Variants of a minibinder against an Alcaligenaceae HMA domain-containing protein

The starting design is a 94-residue minibinder that lays its second and third helices against a helix, a strand and an adjoining loop of its target, an HMA domain-containing protein from Alcaligenaceae. All structures and binding effects here are computed, not measured.

Target sequence: MEAATLKRSSQKTATLRVVGLRGPSCADTVDRALAAVPGVSEVTVSLADEKATVTFDTAQVSVQRLQVAVQDAGYEALKPVHGEDGNCCGGCGG

Starting design: NPPFEPVPDTSEEAIEAALKDLPKEYQDYFRDNYSDFKEYAEQVKGKKSLRRGYRVFARNADRALRQVTGGKATERQRRAVRRLRNIVRKKYLG

Computed backbone of the complex, before any changes:
């Protein structure tokens, strides 16, 4: 019972918290910066949520590379705890 | 920090020791963040690219502490995160 090439799930989706989004043009700039990274297949930037969701090939690019690209564009990109909101019991109070 | 780190493979042990001072949610996040940085470091060449990824990694580590603690991180927790960043920096950047 062997599944040859079982480890081809190199695509991953990550959500980054983007600080400094002020309007749709900023979101477009971040979108283009992320899309320009080799190995990125899909980018969705949410201005309302201040987040970017990126689908990428982990063999070519890492989350760190994506964050570097956003920071080079002039915005802060942070990897949030547990993807988006963390948990409510972690002493955040609010 | 006065203690030596003479054992070359102790970076993993030193990381786990420093993580003990931090909330479990932070510990899980840090391990994932560090895993992402390790993948990045394997994919890039040269100290310039590695330094850029480290800066992202370090900022993630700092911001995650604020998120997990709701901005109420203790000095002990901040010191633990600084120690974590230094371990990774020394291992990859010298």
């Amino acid at each position: 019972m062997e599944a040859a090439t079982l480890k081809r799930s190199s695509q991953k989706t990550a959500t980054l918290r983007v600080v400094g989004l002020r309007g749709p043009s900023c979101a477009d700039t971040v979108d283009r910066a992320l899309a320009a990274v080799p190995g990125v297949s899909e980018v969705t930037v949410s201005l309302a949520d201040e987040k970017a969701t990126v689908t990428f090939d982990t063999a070519q690019v890492s989350v760190q590379r994506l964050q570097v690209a956003v920071q080079d564009a002039g915005y802060e990109a942070l990897k949030p705890v547990h993807g988006e909101d963390g948990n409510c019991c972690g002493g955040c109070g609010g | 920090n006065p203690p030596f780190e003479p054992v070359p493979d102790t970076s993993e042990e030193a990381i786990e020791a420093a993580l003990k001072d931090l909330p479990k949610e932070y510990q899980d996040y840090f391990r994932d963040n560090y895993s992402d940085f390790k993948e990045y470091a394997e994919q890039v060449k040269g100290k310039k690219s590695l330094r850029r990824g480290y800066r992202v990694f370090a900022r993630n580590a700092d911001r995650a502490l604020r998120q997990v603690t709701g901005g109420k991180a203790t000095e002990r927790q901040r010191r633990a995160v600084r120690r974590l960043r230094n371990i990774v920096r020394k291992k990859y950047l010298g």

On binder helix 2, Tyr29, Asp32 and Asp36 gather around target Lys79, and Asn33 hydrogen-bonds to target Gln64. Helix 3 runs from target Asp72 to Val81. Each step mutates the template, the best binder so far.

Step 1 changes arginine 63 to tyrosine on helix 3. The arginine rests on target Leu78, near target Arg17. Binding after the mutation is predicted to improve, and the variant becomes the template. Tyr63 keeps the Leu78 contact, although binder Arg59 and Val68 lose some packing. The gain probably comes from removing a repulsion between positive charges.

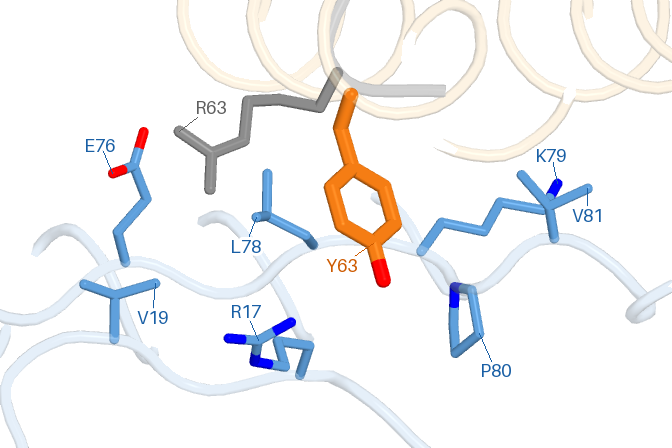
Arginine 63 (gray) to tyrosine (orange), with target residues including Arg17 and Leu78 in blue. Throughout, dashed lines are the polar contacts of just the one model drawn; the description keeps to bonds found in a majority of the models.

Step 2 changes phenylalanine 37 to leucine on helix 2, where the ring grazes target Gln64. Set against the template, the variant is indistinguishable in predicted binding and is not kept. Leu37 packs against Gln64, suggesting that the ring is dispensable.

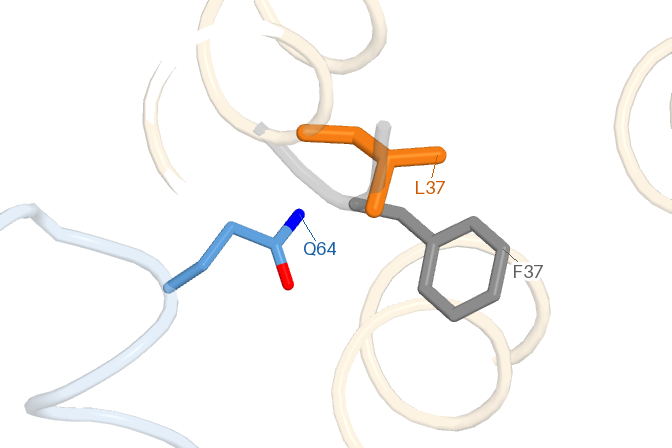
Phenylalanine 37 to leucine, beside target Gln64.

Step 3 changes serine 49 to glutamate, at a helix 3 position with no lasting target contact. The result is modelled to be as tight a binder as the template, which stays. Glu49 finds no steady partner either, which may explain the tie.

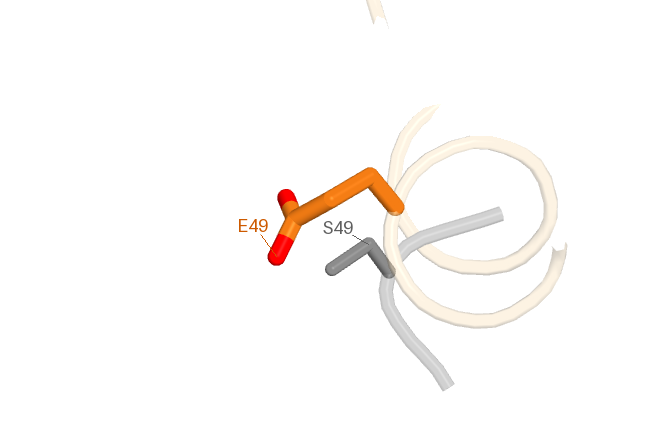
Serine 49 to glutamate, with no target residue near enough to draw.

Step 4 changes arginine 59 to glycine on helix 3. The arginine forms a salt bridge with target Glu76. Following the mutation, the binder is expected to hold about as tightly, and the template stands. Gly59 only skims target Glu76 and Leu78, so the bridge seems to add little.

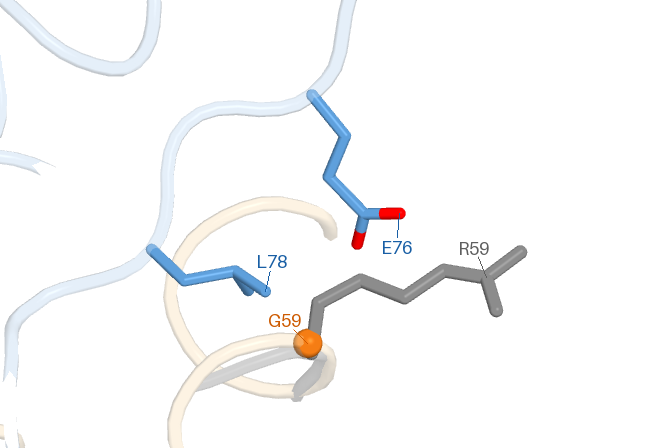
Arginine 59 to glycine, near target Glu76 and Leu78.

Step 5 changes tyrosine 40 to serine, tyrosine 63 to methionine and glycine 70 to asparagine. Tyr40, on helix 2, covers target Gln64, Arg65 and Val68, Tyr63 meets target Leu78, and Gly70 sits in a loop without steady contact. Predicted binding is far down against the template. Ser40 merely brushes target Ser62 and Gln64, while Met63 retains Leu78 and Asn70 stays free. Lost packing at position 40 is a plausible cause, though it is not isolated.

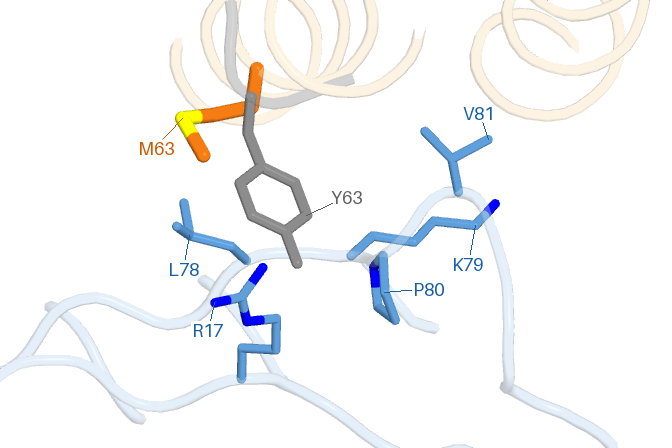
Tyrosine 63 to methionine, near target Arg17 and Leu78.

Step 6 changes asparagine 60 to histidine on helix 3. The asparagine hydrogen-bonds to target Gln67 and the backbone of target Lys79. Binding afterward is predicted to be greatly reduced. His60 keeps both bonds and adds packing on target Leu78, so the contacts do not explain the loss.

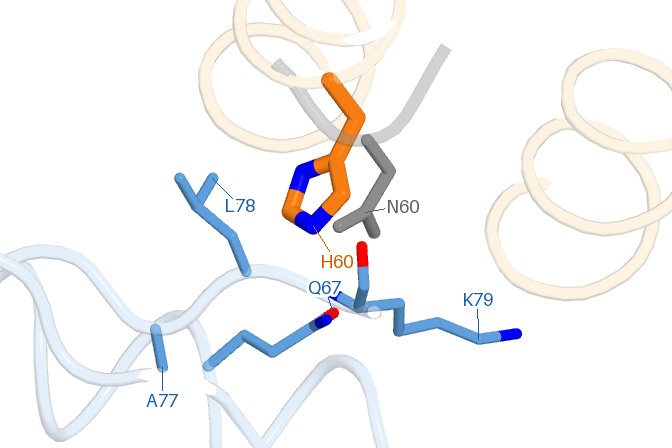
Asparagine 60 to histidine, with target Gln67, Leu78 and Lys79.

Step 7 changes tyrosine 40 to phenylalanine, arginine 52 to tryptophan and arginine 55 to histidine. Tyr40 lies on the target helix; on binder helix 3, Arg52 pairs with target Asp72 and Arg55 leans on target Gln71. Compared with the template, the variant is inferior in computed binding. Phe40 retains only target Gln64, Trp52 trades the salt bridge for packing on target Val68 and Gln71, and His55 loses contact. Any of these losses could contribute.

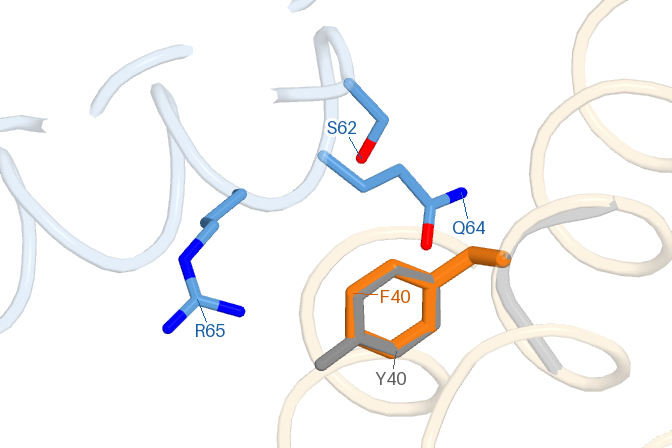
Tyrosine 40 to phenylalanine near target Ser62, Gln64 and Arg65, with the old binder laid onto the new pose.

Step 8 changes asparagine 60 to leucine, replacing the amide that links target Gln67 and Lys79. The result is predicted to be a far looser binder, with no reliable bound structure. Leucine is similar in size, but its side chain cannot hydrogen-bond. Taken with the histidine result, this suggests that both polarity and shape matter here.

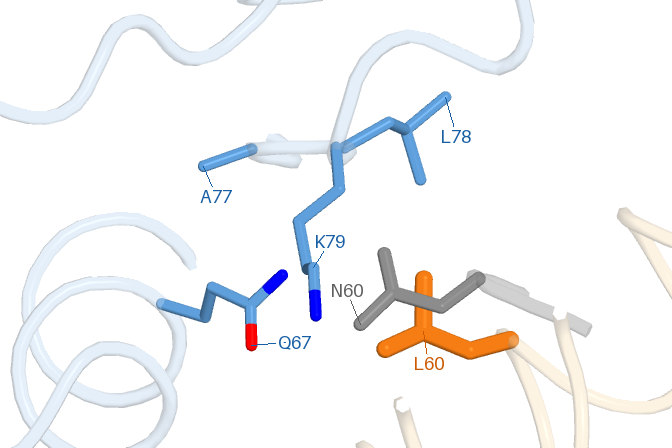
Asparagine 60 to leucine, near target Gln67 and Lys79.

Step 9 changes aspartate 36 to proline, arginine 55 to glutamine and tyrosine 63 to glutamate. Asp36 forms a salt bridge with target Lys79, while the others touch target Gln71 and Leu78, respectively. With these mutations, the binder is expected to hold much less tightly. Pro36 loses the bridge, Gln55 hardly reaches Gln71, and Glu63 stays on Leu78. Proline may also distort helix 2, but its share of the loss is unknown.

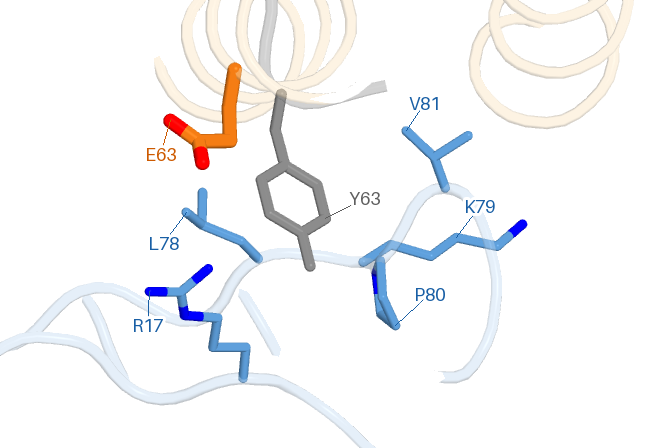
Tyrosine 63 to glutamate, near target Arg17 and Leu78.

Step 10 changes tyrosine 29 to asparagine, tyrosine 40 to leucine and asparagine 60 to valine. Tyr29 lies along target Lys79, Pro80 and Val81 and, like Asn60, bonds to the Lys79 backbone; Tyr40 covers the target helix. Computed binding is sharply down, and the binder cannot be placed with confidence. Losing both bonds to that backbone is a likely contributor.

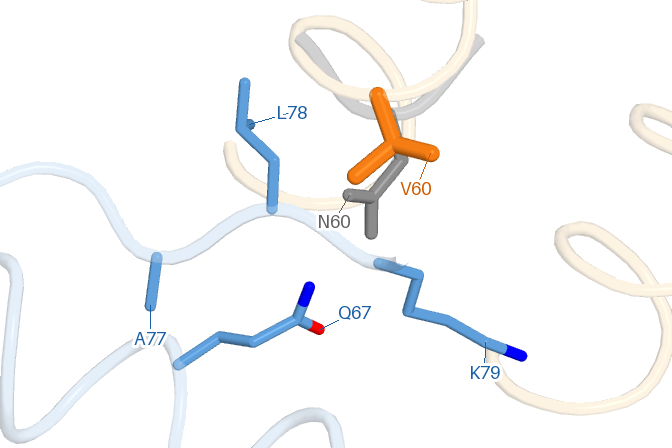
Asparagine 60 to valine, near target Gln67 and Lys79.

Step 11 changes phenylalanine 37 to tryptophan, phenylalanine 57 to tyrosine and arginine 59 to methionine. The phenylalanines, one on each interface helix, graze target Gln64, and Arg59 pairs with target Glu76. Predicted binding afterward is essentially unchanged, so the template stays. Trp37 gains packing and a backbone hydrogen bond with Gln64, Tyr57 remains marginal, and Met59 rests on target Glu76 and Leu78. These positions appear tolerant.

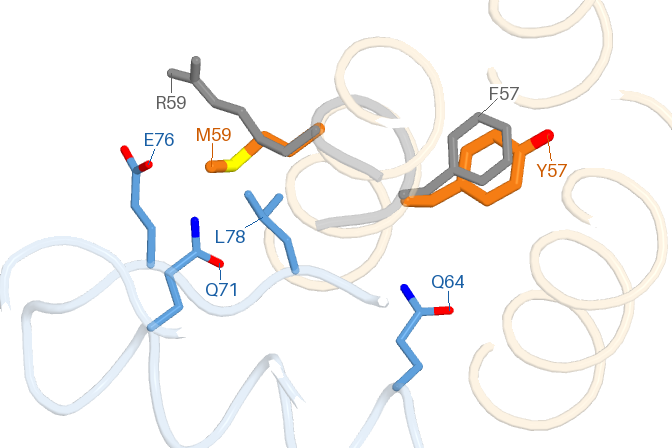
Arginine 59 to methionine and phenylalanine 57 to tyrosine, with target Gln64, Glu76 and Leu78.

Step 12 changes the binder's glutamine 67 to asparagine, where helix 3 meets target Val81. Set against the template, the variant is equivalent in modelled binding and is not adopted. The shorter amide still reaches Val81, which probably suffices.

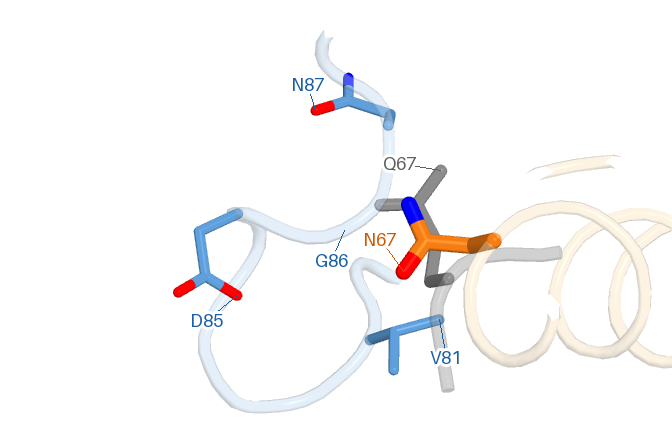
Glutamine 67 to asparagine, near target Val81 and Asp85.

Step 13 changes arginine 55 to glutamate, replacing a side chain that leans on target Gln71. The result is predicted to be as tight a binder as the template, which is retained. Glu55 makes no lasting contact, so this position seems peripheral.

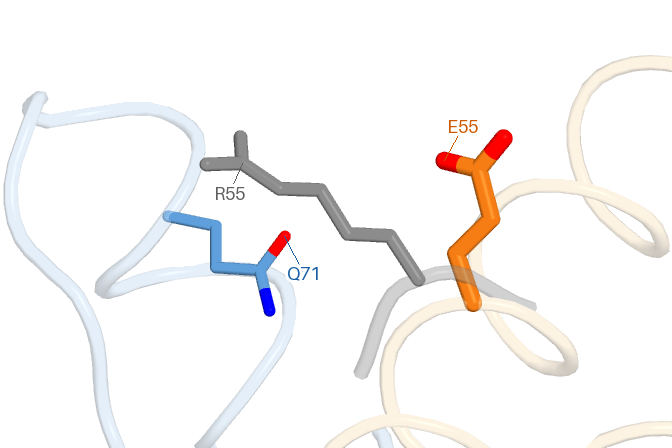
Arginine 55 to glutamate, near target Gln71.

Step 14 changes glutamate 39 to asparagine, tyrosine 40 to aspartate and serine 49 to glutamate. Glu39, on helix 2, brushes target Ser62, Tyr40 covers target Gln64, Arg65 and Val68, and Ser49 has no partner. Following these mutations, the binder is expected to hold more tightly, and all three enter the template. Asn39 bonds to the backbone of target Thr58, Asp40 bonds to Ser62, and both Asp40 and Glu49 form salt bridges with Arg65. This polar network plausibly outweighs the lost ring. Glu49 alone was neutral in step 3, so any benefit from it seems to depend on its companions.

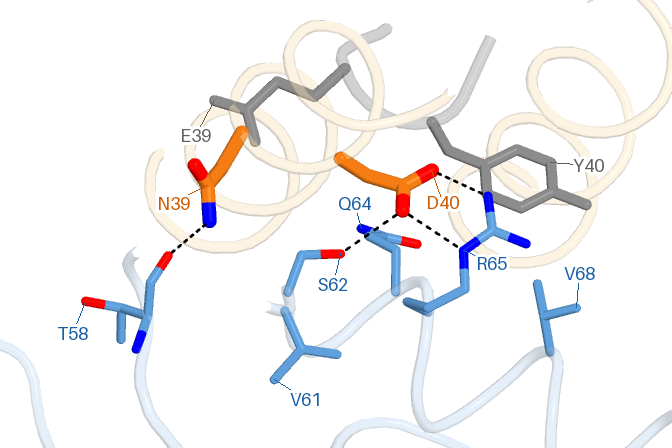
Tyrosine 40 to aspartate and glutamate 39 to asparagine, with target Thr58, Ser62 and Arg65.

Step 15 changes phenylalanine 37 to aspartate, arginine 55 to methionine and tyrosine 63 to isoleucine. In this template Phe37 rests on target Gln64, Arg55 skims target Gln71 and Tyr63 meets target Leu78. Predicted binding is far down, with no dependable pose to show why. A charge at position 37, where hydrophobic replacements were tolerated, may disturb packing, but the other mutations could also matter.

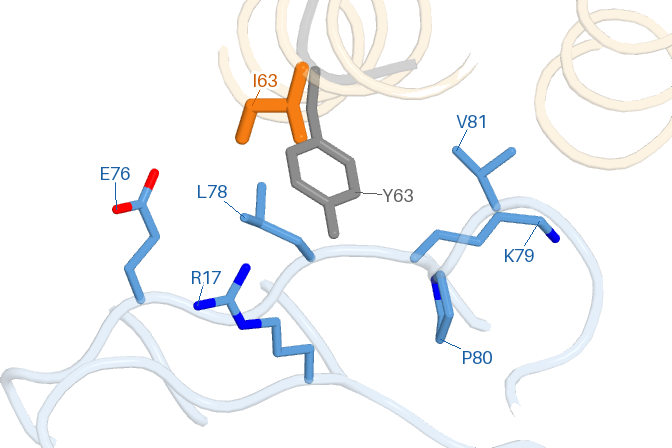
Tyrosine 63 to isoleucine near target Arg17 and Leu78, with the variant laid onto the earlier design's pose.

Step 16 changes valine 56 to asparagine on helix 3. The valine sits against target Gln64 and Gln67. Binding after the mutation is predicted to improve, and the variant becomes the template. Asn56 preserves that packing and adds hydrogen bonds to the Gln64 backbone and target Gln71, while binder Asp36 gains a salt bridge with target Lys12. A small amide appears well suited to this glutamine-rich surface.

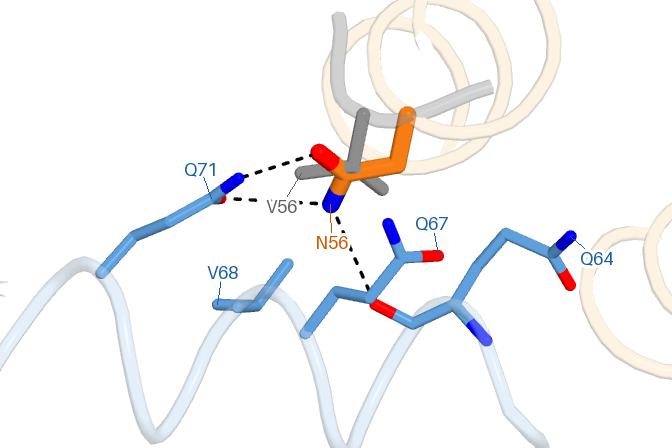
Valine 56 to asparagine, among target Gln64, Gln67 and Gln71.

Step 17 changes asparagine 56 to arginine, replacing the amide bonded to target Gln64 and Gln71. Compared with the template, the variant is far inferior in predicted binding, and no trustworthy pose emerges. Arginine is probably too long for a site that accommodates valine and asparagine.

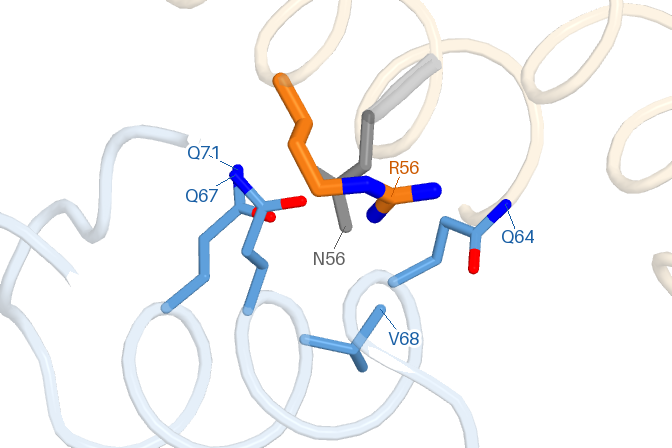
Asparagine 56 to arginine, among target Gln64, Gln67 and Gln71.

The best design overall is that of step 16, which carries Asn39, Asp40, Glu49, Asn56 and Tyr63 and is predicted to bind far better than the start.

Final design: NPPFEPVPDTSEEAIEAALKDLPKEYQDYFRDNYSDFKNDAEQVKGKKELRRGYRNFARNADYALRQVTGGKATERQRRAVRRLRNIVRKKYLG

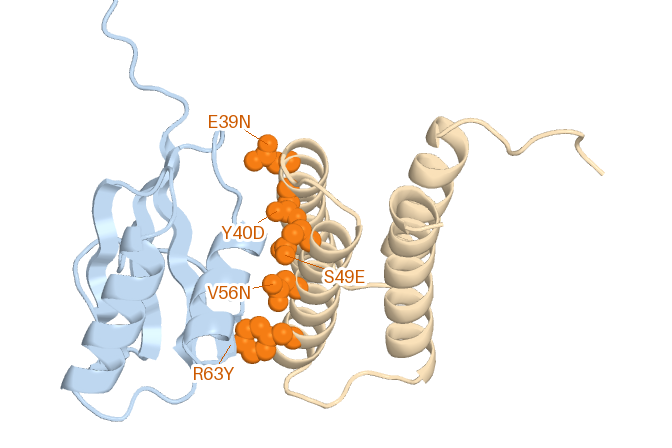
The final complex, with the target pale blue, the binder pale orange and side chains that differ from the start as orange spheres.

The predictions favor compact amides at binder positions 56 and 60, bonding to the target's glutamines and backbone. They favor Asp40 and Glu49 around target Arg65, as a set with Asn39, and tyrosine over arginine at 63, which in the final model packs against target Leu78 and hydrogen-bonds to target Arg17. Binder Tyr29, Asp32 and Asp36 still surround target Lys79, and binder Arg52 pairs with target Asp72, though none was varied alone. Binder positions 55, 59 and 67 look permissive, and 37 accepts other hydrophobic side chains. The predictions argue against histidine or leucine at 60 and arginine at 56. Less certainly, since they came with other mutations, proline at 36, aspartate at 37 and replacements at 40 that shed packing without gaining polar partners are also disfavored.